Engineer: The surface in question belongs to the target, an Rv3235 family protein from Nocardiaceae. The nanobody covers a sheet of strands, rich in arginine but with greasy patches, and the helix beside it. These are the two chains, each numbered sequentially from its first residue.

Target: MTPGERQASDDAQRGAEHALRLILEVLDRRRATARLGGLFTPTVVESLKTLVNSQPPGQSLGTASLRRVHVSRCAKNSAEVFGTYARGPRIFAVAARLEYRKTARHSGWTVTSVRIR

Starting nanobody: QVQLQESGGGLVQPGGSLRLSCAASGSISSDAPLGWYRQPPGKQREWVATIAEADITFYADSVKGRFAISRDNAKNTVYLQMNDLKPEDTAVYYCNAYQNRRDSWGQGTQVTVSS

Predicted structure:
Amino acid sequence: MTPGERQASDDAQRGAEHALRLILEVLDRRRATARLGGLFTPTVVESLKTLVNSQPPGQSLGTASLRRVHVSRCAKNSAEVFGTYARGPRIFAVAARLEYRKTARHSGWTVTSVRIR
Amino acid sequence: QVQLQESGGGLVQPGGSLRLSCAASGSISSDAPLGWYRQPPGKQREWVATIAEADITFYADSVKGRFAISRDNAKNTVYLQMNDLKPEDTAVYYCNAYQNRRDSWGQGTQVTVSS
């Protein structure tokens, strides 16, 4: 693994962990979707708005507490993310897809899909 | 550290079924996600299905309703039941375990769906 590939892999892990914390904050109504910044595509932001308005799974059990974050690099510029979180005694899961985007102005991992179970 | 071995691939006609198995030869935490990925001819490896903690499952849209992932912890094995197979399912299928911030991959098993 080259140094550039190692840096990109480490960035994906950090980005995934940050993204999942933000998602959980939004689902718990501790963060407005307007404050998500550019880490998420507009399609994902709209999906999160819908989830918040339709009451996330297990909302009555308490605040979500992130447990584990797993990032699997299936290709150079994409990763599948699988996280678990607890609400009270129950375990829930979130899956996300990250795509690495490099433009003339900036580069980084962007969340292009989110699924909550 | 974990070694993964896929089996069960082969040639099958459209509409047919196959069950893939992936045996692990090392210790896998019960909360580590286990998954299947595939690499179609000439394309990048793509995600197919994952079984996470508490047996929570996720599927790619292209296989949802046709494929089922499961695991048998006593046998340290994860399975992919593939039904209603289509030519676009042709690929090398890889088992994956993610643990301690590292991916482990098997060597792959070829699935070919062709008349």

Analyst: Nobody has measured binding here: the structures and the effects of each mutant alike come from a structure prediction model. In the starting model, CDR2 lies along the strands, with binder Phe58 among target Phe82, Ala93, Val94 and Ala95. CDR3 reaches both the strands and the helix, and CDR1 sits near target Arg68 and His70.

Engineer: Start in CDR1. Asp31 forms a salt bridge with target Arg68 and rests against it. What does D31F do?

Analyst: It is expected to help, so Phe31 joins the running best. The salt bridge goes, but Phe31 still lies against Arg68, and binder Glu53 now touches target Thr84. An aromatic ring can rest on an arginine side chain, which may partly make up for the lost charge pair. The contacts don't fully explain the gain.

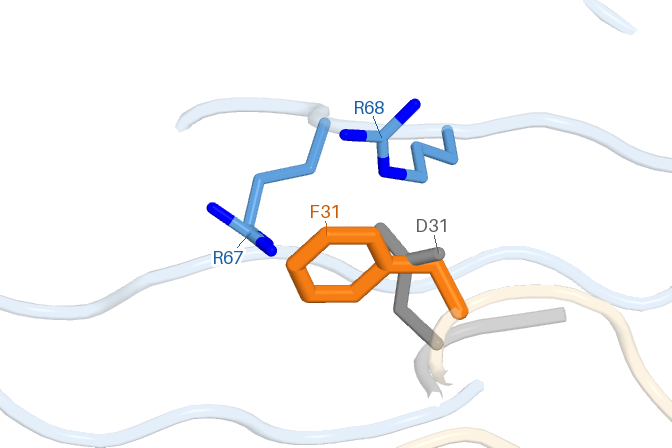
D31F, with the old side chain in gray, the new one in orange and target residues Arg67 and Arg68 in blue. Dashes in these pictures mark polar contacts in a single prediction; the text counts only contacts that most of the models share.

Engineer: Next, CDR3. Tyr98 hydrogen-bonds target Gln13 on the helix and touches His70 and Val71 on the strands. What about Y98H?

Analyst: This mutant is expected to hurt badly, and Tyr98 stays. The model finds no reliable placement for His98, so its contacts can't be compared with those of tyrosine, and the cause remains open.

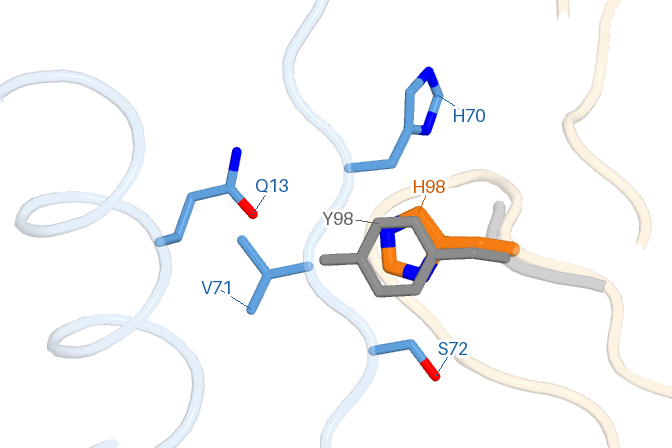
Y98H laid onto the earlier design's pose, with target residues Gln13, His70, Val71 and Ser72.

Engineer: Now a double mutant, I56R + R101Y. Ile56 in CDR2 touches target Phe92, Ala93 and Arg117; Arg101 in CDR3 pairs with Asp10 and Glu17 on the helix and lies against Gln13.

Analyst: Together they are expected to hurt badly, so both are dropped. Neither new side chain is placed reliably. Arg56 would put a positive charge near target Arg117, while Tyr101 gives up a charge facing two acids. Either could plausibly do harm, and this mutant can't separate them.

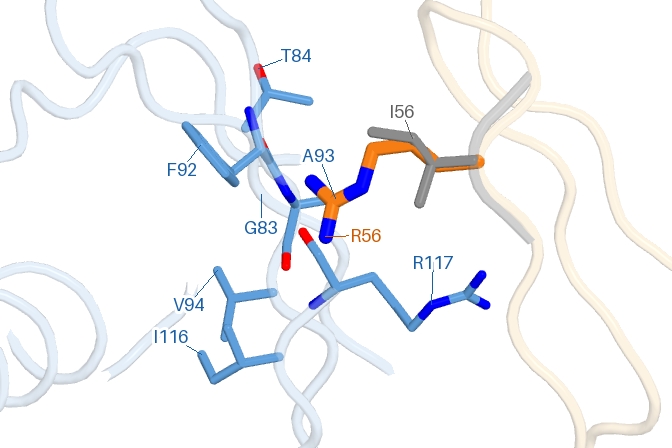
I56R laid onto the earlier design's pose, with target residues Gly83, Thr84, Phe92, Ala93, Val94, Ile116 and Arg117.

Engineer: Then take R101Y alone, with Ile56 left in place.

Analyst: On its own it is still expected to hurt badly, and Arg101 remains. So this replacement is enough for a large loss, though the share of I56R stays unknown. Tyr101 holds no lasting contact with the target, and the whole pose shifts. Losing the positive charge opposite Asp10 and Glu17 is a likely reason.

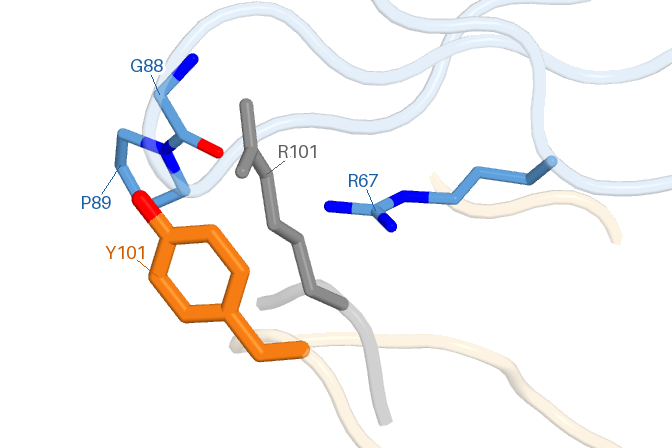
R101Y, with the old binder laid onto the new pose and target residues Arg67, Gly88 and Pro89.

Engineer: Does a larger aromatic do any differently at that CDR3 position? The mutant is R101W.

Analyst: It too is expected to hurt badly, and the running best is unchanged. Trp101 has no dependable position in the model. Tryptophan offers bulk but no charge for Asp10 and Glu17, which fits the tyrosine result.

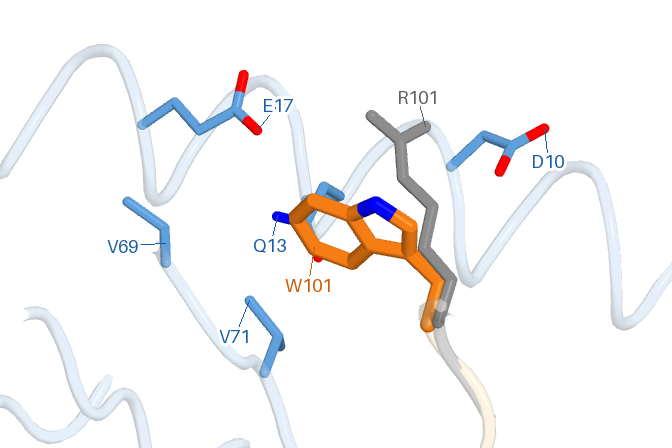
R101W laid onto the earlier design's pose, with target residues Asp10, Gln13, Glu17, Val69 and Val71.

Engineer: Further along CDR3, Asp103 hydrogen-bonds target Ser72 and the backbone of Arg73, and touches Ser72. What does D103N change?

Analyst: It is expected to help, and Asn103 is carried forward. The side chain keeps its hydrogen bond and its contact with Ser72, but its backbone partner changes from Arg73 to Val71. Asparagine is nearly the same size as aspartate without the charge, and a neutral polar group may suit this spot, where the bonds are hydrogen bonds rather than charge pairs.

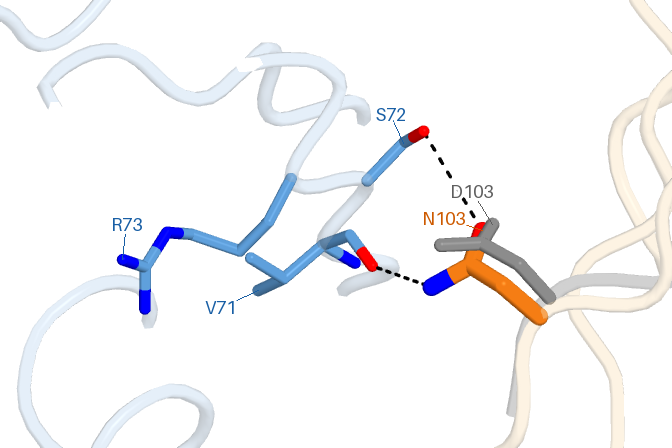
D103N, with target residues Val71, Ser72 and Arg73.

Engineer: With Asn103 in place, Arg101 pairs with target Asp10 and lies against Gln13. Try R101M, which is long and flexible but uncharged.

Analyst: The mutant is expected to hurt badly, so arginine stays. Met101 still lies against Gln13, but the salt bridge with Asp10 is gone. Keeping the Gln13 contact is evidently not enough here, which again points to the charge.

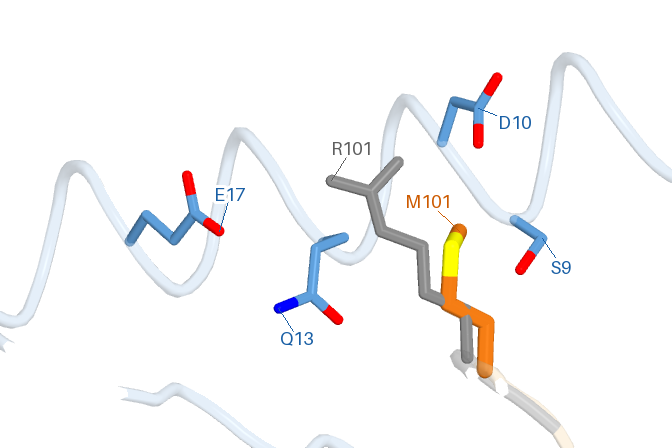
R101M, with target residues Ser9, Asp10, Gln13 and Glu17.

Engineer: And N103R, which swaps the new asparagine for a long, positive side chain?

Analyst: That is expected to hurt badly, and Asn103 is kept. Arg103 has no trustworthy placement, so the bonds to Ser72 and the Val71 backbone can't be counted on. Arginine is much larger than asparagine, and probably too big for the space.

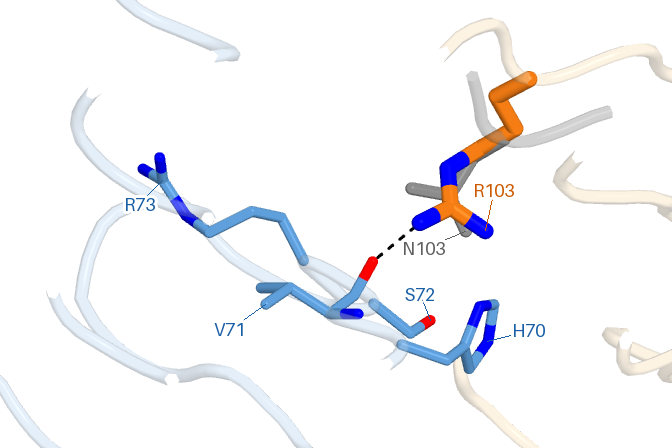
N103R, with target residues His70, Val71, Ser72 and Arg73.

Engineer: Back to CDR1, where Phe31 rests on target Arg68. What does F31M do?

Analyst: It is expected to make almost no difference, so Phe31 stays. Met31 loses steady contact with the target, while binder Pro33 picks up a contact with Phe82. The two changes may offset each other.

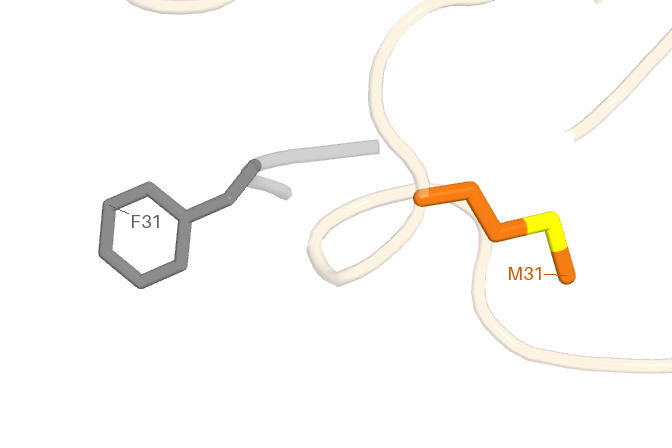
F31M, with the old binder laid onto the new pose; no target residue is close enough to be drawn.

Engineer: Pro33, also in CDR1, lies against target His70. Consider P33A.

Analyst: The replacement is expected to help, and Ala33 enters the running best. Ala33 still touches His70. Around it, the Ser30 backbone gains a hydrogen bond to Arg68, Tyr37 touches Ser72 and Ala54 touches Ile91. Against that, Phe31 leaves Arg68 and Asn103 loses its contacts with Ser72. Alanine is smaller than proline, which may let the neighbors resettle, but the mixed contacts don't settle the matter.

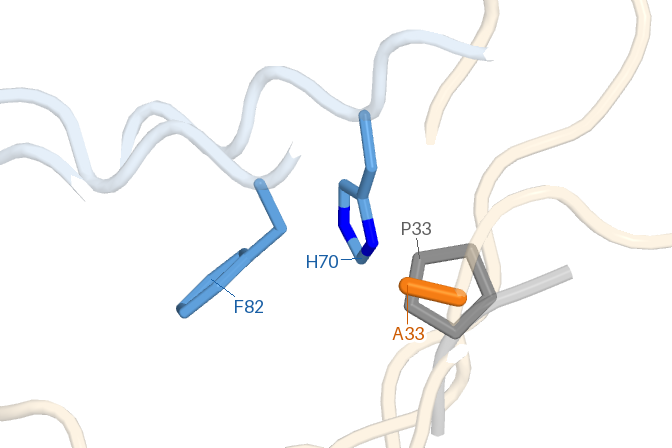
P33A, with target residues His70 and Phe82.

Engineer: The background now has Asn103 and Ala33. Tyr98 bonds to target Gln13 and touches Val69 and His70. How does Y98H fare here?

Analyst: It is expected to be neutral, and Tyr98 stays for now. His98 keeps the hydrogen bond to Gln13 and the contact with His70, and adds a hydrogen bond to the Val69 backbone. Both side chains are polar rings that can reach these partners. So the earlier large loss depends on the background, though nothing shows which change matters.

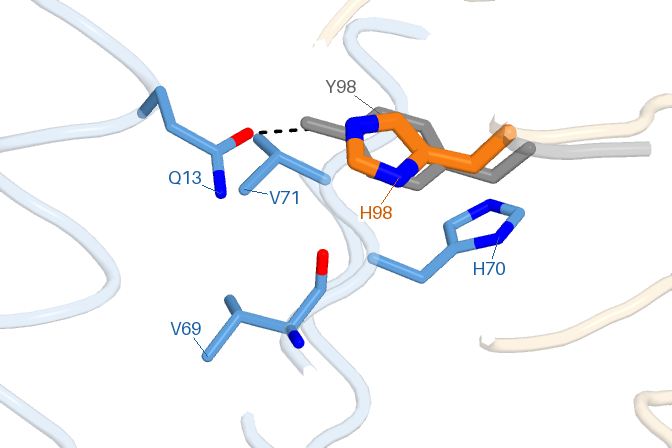
Y98H, with target residues Gln13, Val69, His70 and Val71.

Engineer: In CDR2, Phe58 touches target Phe82, Ala93, Val94, Ala95, Arg115 and Arg117. F58Y adds only a hydroxyl group.

Analyst: Even so, it is expected to hurt badly, and phenylalanine stays. Tyr58 bonds to the Gly83 backbone but loses Val94, Arg115 and Arg117. Contacts made by Ser30, Gln44 and Ala54 disappear too. A polar hydroxyl probably sits poorly in a largely greasy pocket.

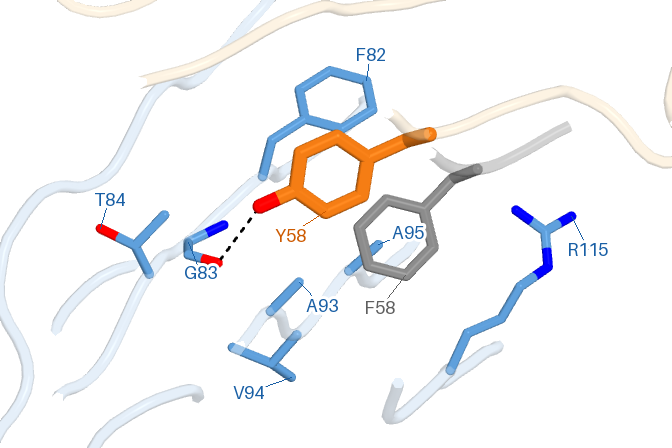
F58Y, with target residues Phe82, Gly83, Thr84, Ala93, Val94, Ala95 and Arg115.

Engineer: Ala54, nearby in CDR2, touches target Ile91. What happens with A54G?

Analyst: Little change is expected, and Ala54 remains. Gly54 has no side chain to hold Ile91, and the Tyr59 backbone loses its hydrogen bond to Arg115, while Asn103 touches Ser72 again. The small Ile91 contact seems to carry little weight.

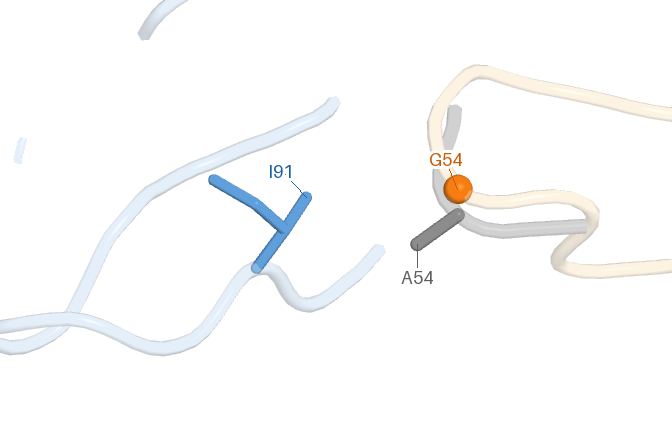
A54G, with target residue Ile91.

Engineer: In this running best, Arg101 no longer holds a steady contact with the target. What does R101Y do now?

Analyst: It is expected to be roughly even, so arginine stays. Tyr101 lies against Gln13, while the Tyr59 backbone loses its bond to Arg115. With no salt bridge to lose, giving up the charge probably costs less than before.

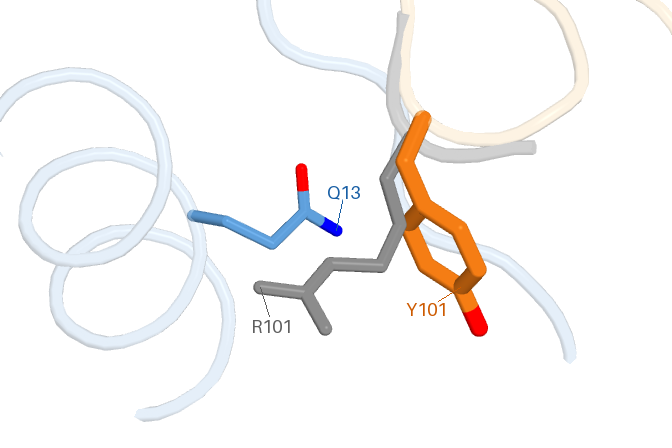
R101Y, with target residue Gln13.

Engineer: Next is a pair, A52L + Y98H. Ala52 in CDR2 only grazes target Thr84, and Tyr98 sits as before.

Analyst: As a pair they are expected to help, and both are carried forward. Leu52 touches Phe82 and Thr84; His98 bonds to Gln13 and His70. Phe31 returns to Arg68, its backbone bonds to His70, and Arg102 forms a salt bridge with Asp10, though the Ser30 bond to Arg68 is lost. Y98H alone is neutral in this background, so the gain probably needs leucine, whose larger greasy side chain suits Phe82. A52L is never tested alone.

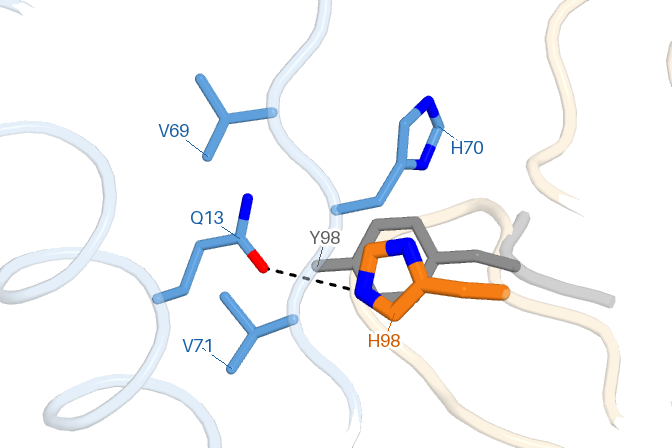
Y98H, from the A52L + Y98H mutant, with target residues Gln13, Val69, His70 and Val71.

Engineer: Arg101 now lies against target Gln13. Does R101G, which removes the side chain, matter?

Analyst: It is expected to change little, and the running best stands. Gly101 only brushes Ser9 and Gln13, and Arg102 loses its salt bridge with Asp10. Those losses would suggest harm, so the contacts don't explain the even result.

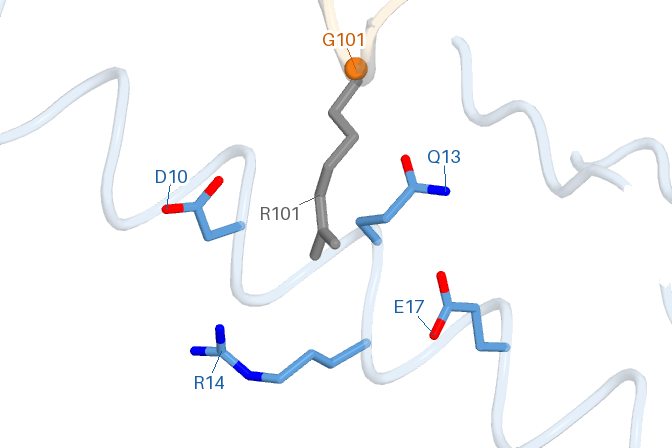
R101G, with target residues Asp10, Gln13, Arg14 and Glu17.

Engineer: T57M + Y59W comes next. Both CDR2 residues use their backbones, Thr57 to bond target Arg117 and Tyr59 to bond Arg115.

Analyst: The pair is expected to come out level, and neither is kept. Both backbone bonds survive, and Trp59 also touches Arg117. Since the bonds come from the backbone, changing the side chains may matter little.

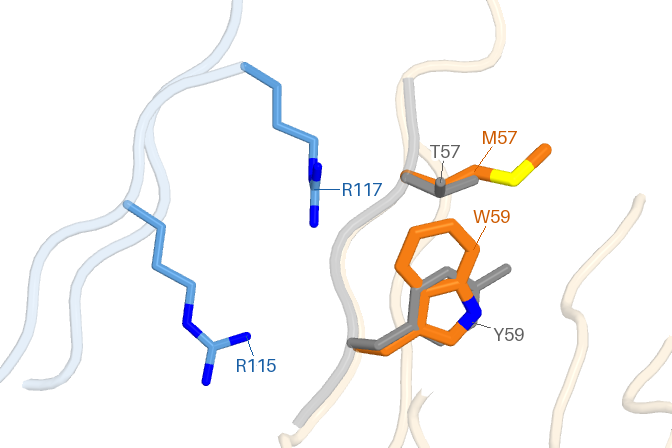
T57M + Y59W, with target residues Arg115 and Arg117.

Engineer: And F58R + Y59I, also in CDR2?

Analyst: This pair is expected to hurt badly, and both are rejected. Arg58 bonds to the backbones of Ala93 and Arg117 but loses Val94, Ala95 and Arg115. Ile59 loses its steady contact, and Trp47, Ile56 and Thr57 lose contacts as well. Placing a charge in the greasy pocket, close to target arginines, is a likely problem, but the share of Y59I is unknown.

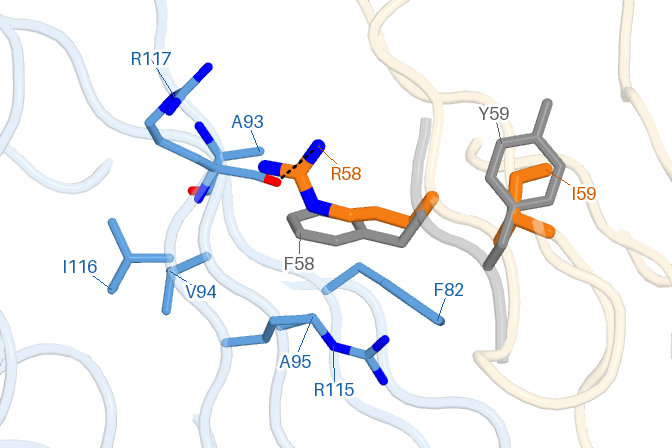
F58R + Y59I, with target residues Phe82, Ala93, Val94, Ala95, Arg115, Ile116 and Arg117.

Engineer: Now R101K, which keeps the positive charge in CDR3.

Analyst: No real change is expected, so arginine stays. Lys101 lies against Gln13 just as Arg101 does, which fits two long, positively charged side chains.

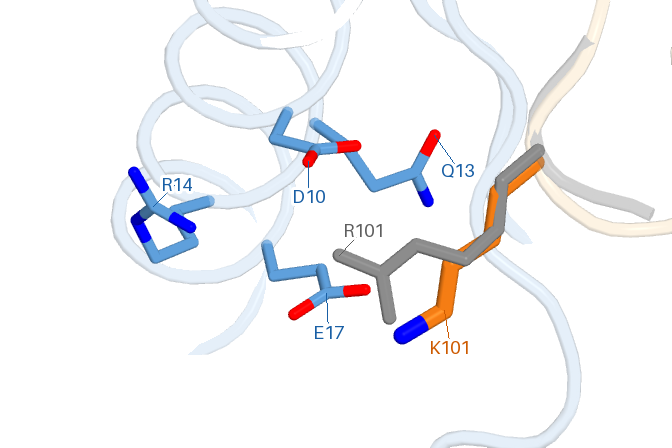
R101K, with target residues Asp10, Gln13, Arg14 and Glu17.

Engineer: Which design stands as the best overall, and how does it compare with the start?

Analyst: It is the mutant that brought in A52L + Y98H, which also carries D31F, D103N and P33A. It is expected to bind far better than the starting nanobody, and the model is confident of its interface.

Best design: QVQLQESGGGLVQPGGSLRLSCAASGSISSFAALGWYRQPPGKQREWVATILEADITFYADSVKGRFAISRDNAKNTVYLQMNDLKPEDTAVYYCNAHQNRRNSWGQGTQVTVSS

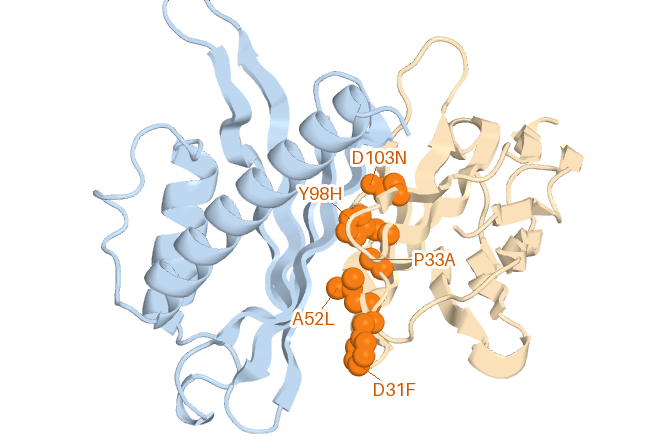
The whole final complex, with the target in pale blue, the binder in pale orange and the side chains that differ from the start as orange spheres.

Engineer: So what does this target want from a binder?

Analyst: The predictions favor a greasy CDR2 core. Position 58 wants phenylalanine: tyrosine is costly, and so is arginine, though that came with Y59I. Leucine at 52 looks useful beside Phe82, but its gain is shared with Y98H. Ile56 touches Ile91, Phe92, Ala93 and Arg117, and the one mutant that altered it can't isolate its role.

In CDR3, position 103 favors a small, neutral, polar asparagine over aspartate, and arginine there is best avoided. Position 98 accepts tyrosine or histidine in the later background, but histidine fails in the earlier one. At 101, a positive charge matters while it pairs with the helix acids; once Ala33 is present, tyrosine, glycine and lysine all come out level with arginine.

In CDR1, phenylalanine at 31 is favored over aspartate, with methionine about equal, and alanine at 33 over proline. Glu53, which pairs with target Arg67, and Trp47, which touches Phe82 and Arg115, are never varied, so they are sensible to keep but untested. Above all, the predictions favor retesting a replacement when its surroundings change, as Y98H and R101Y both show.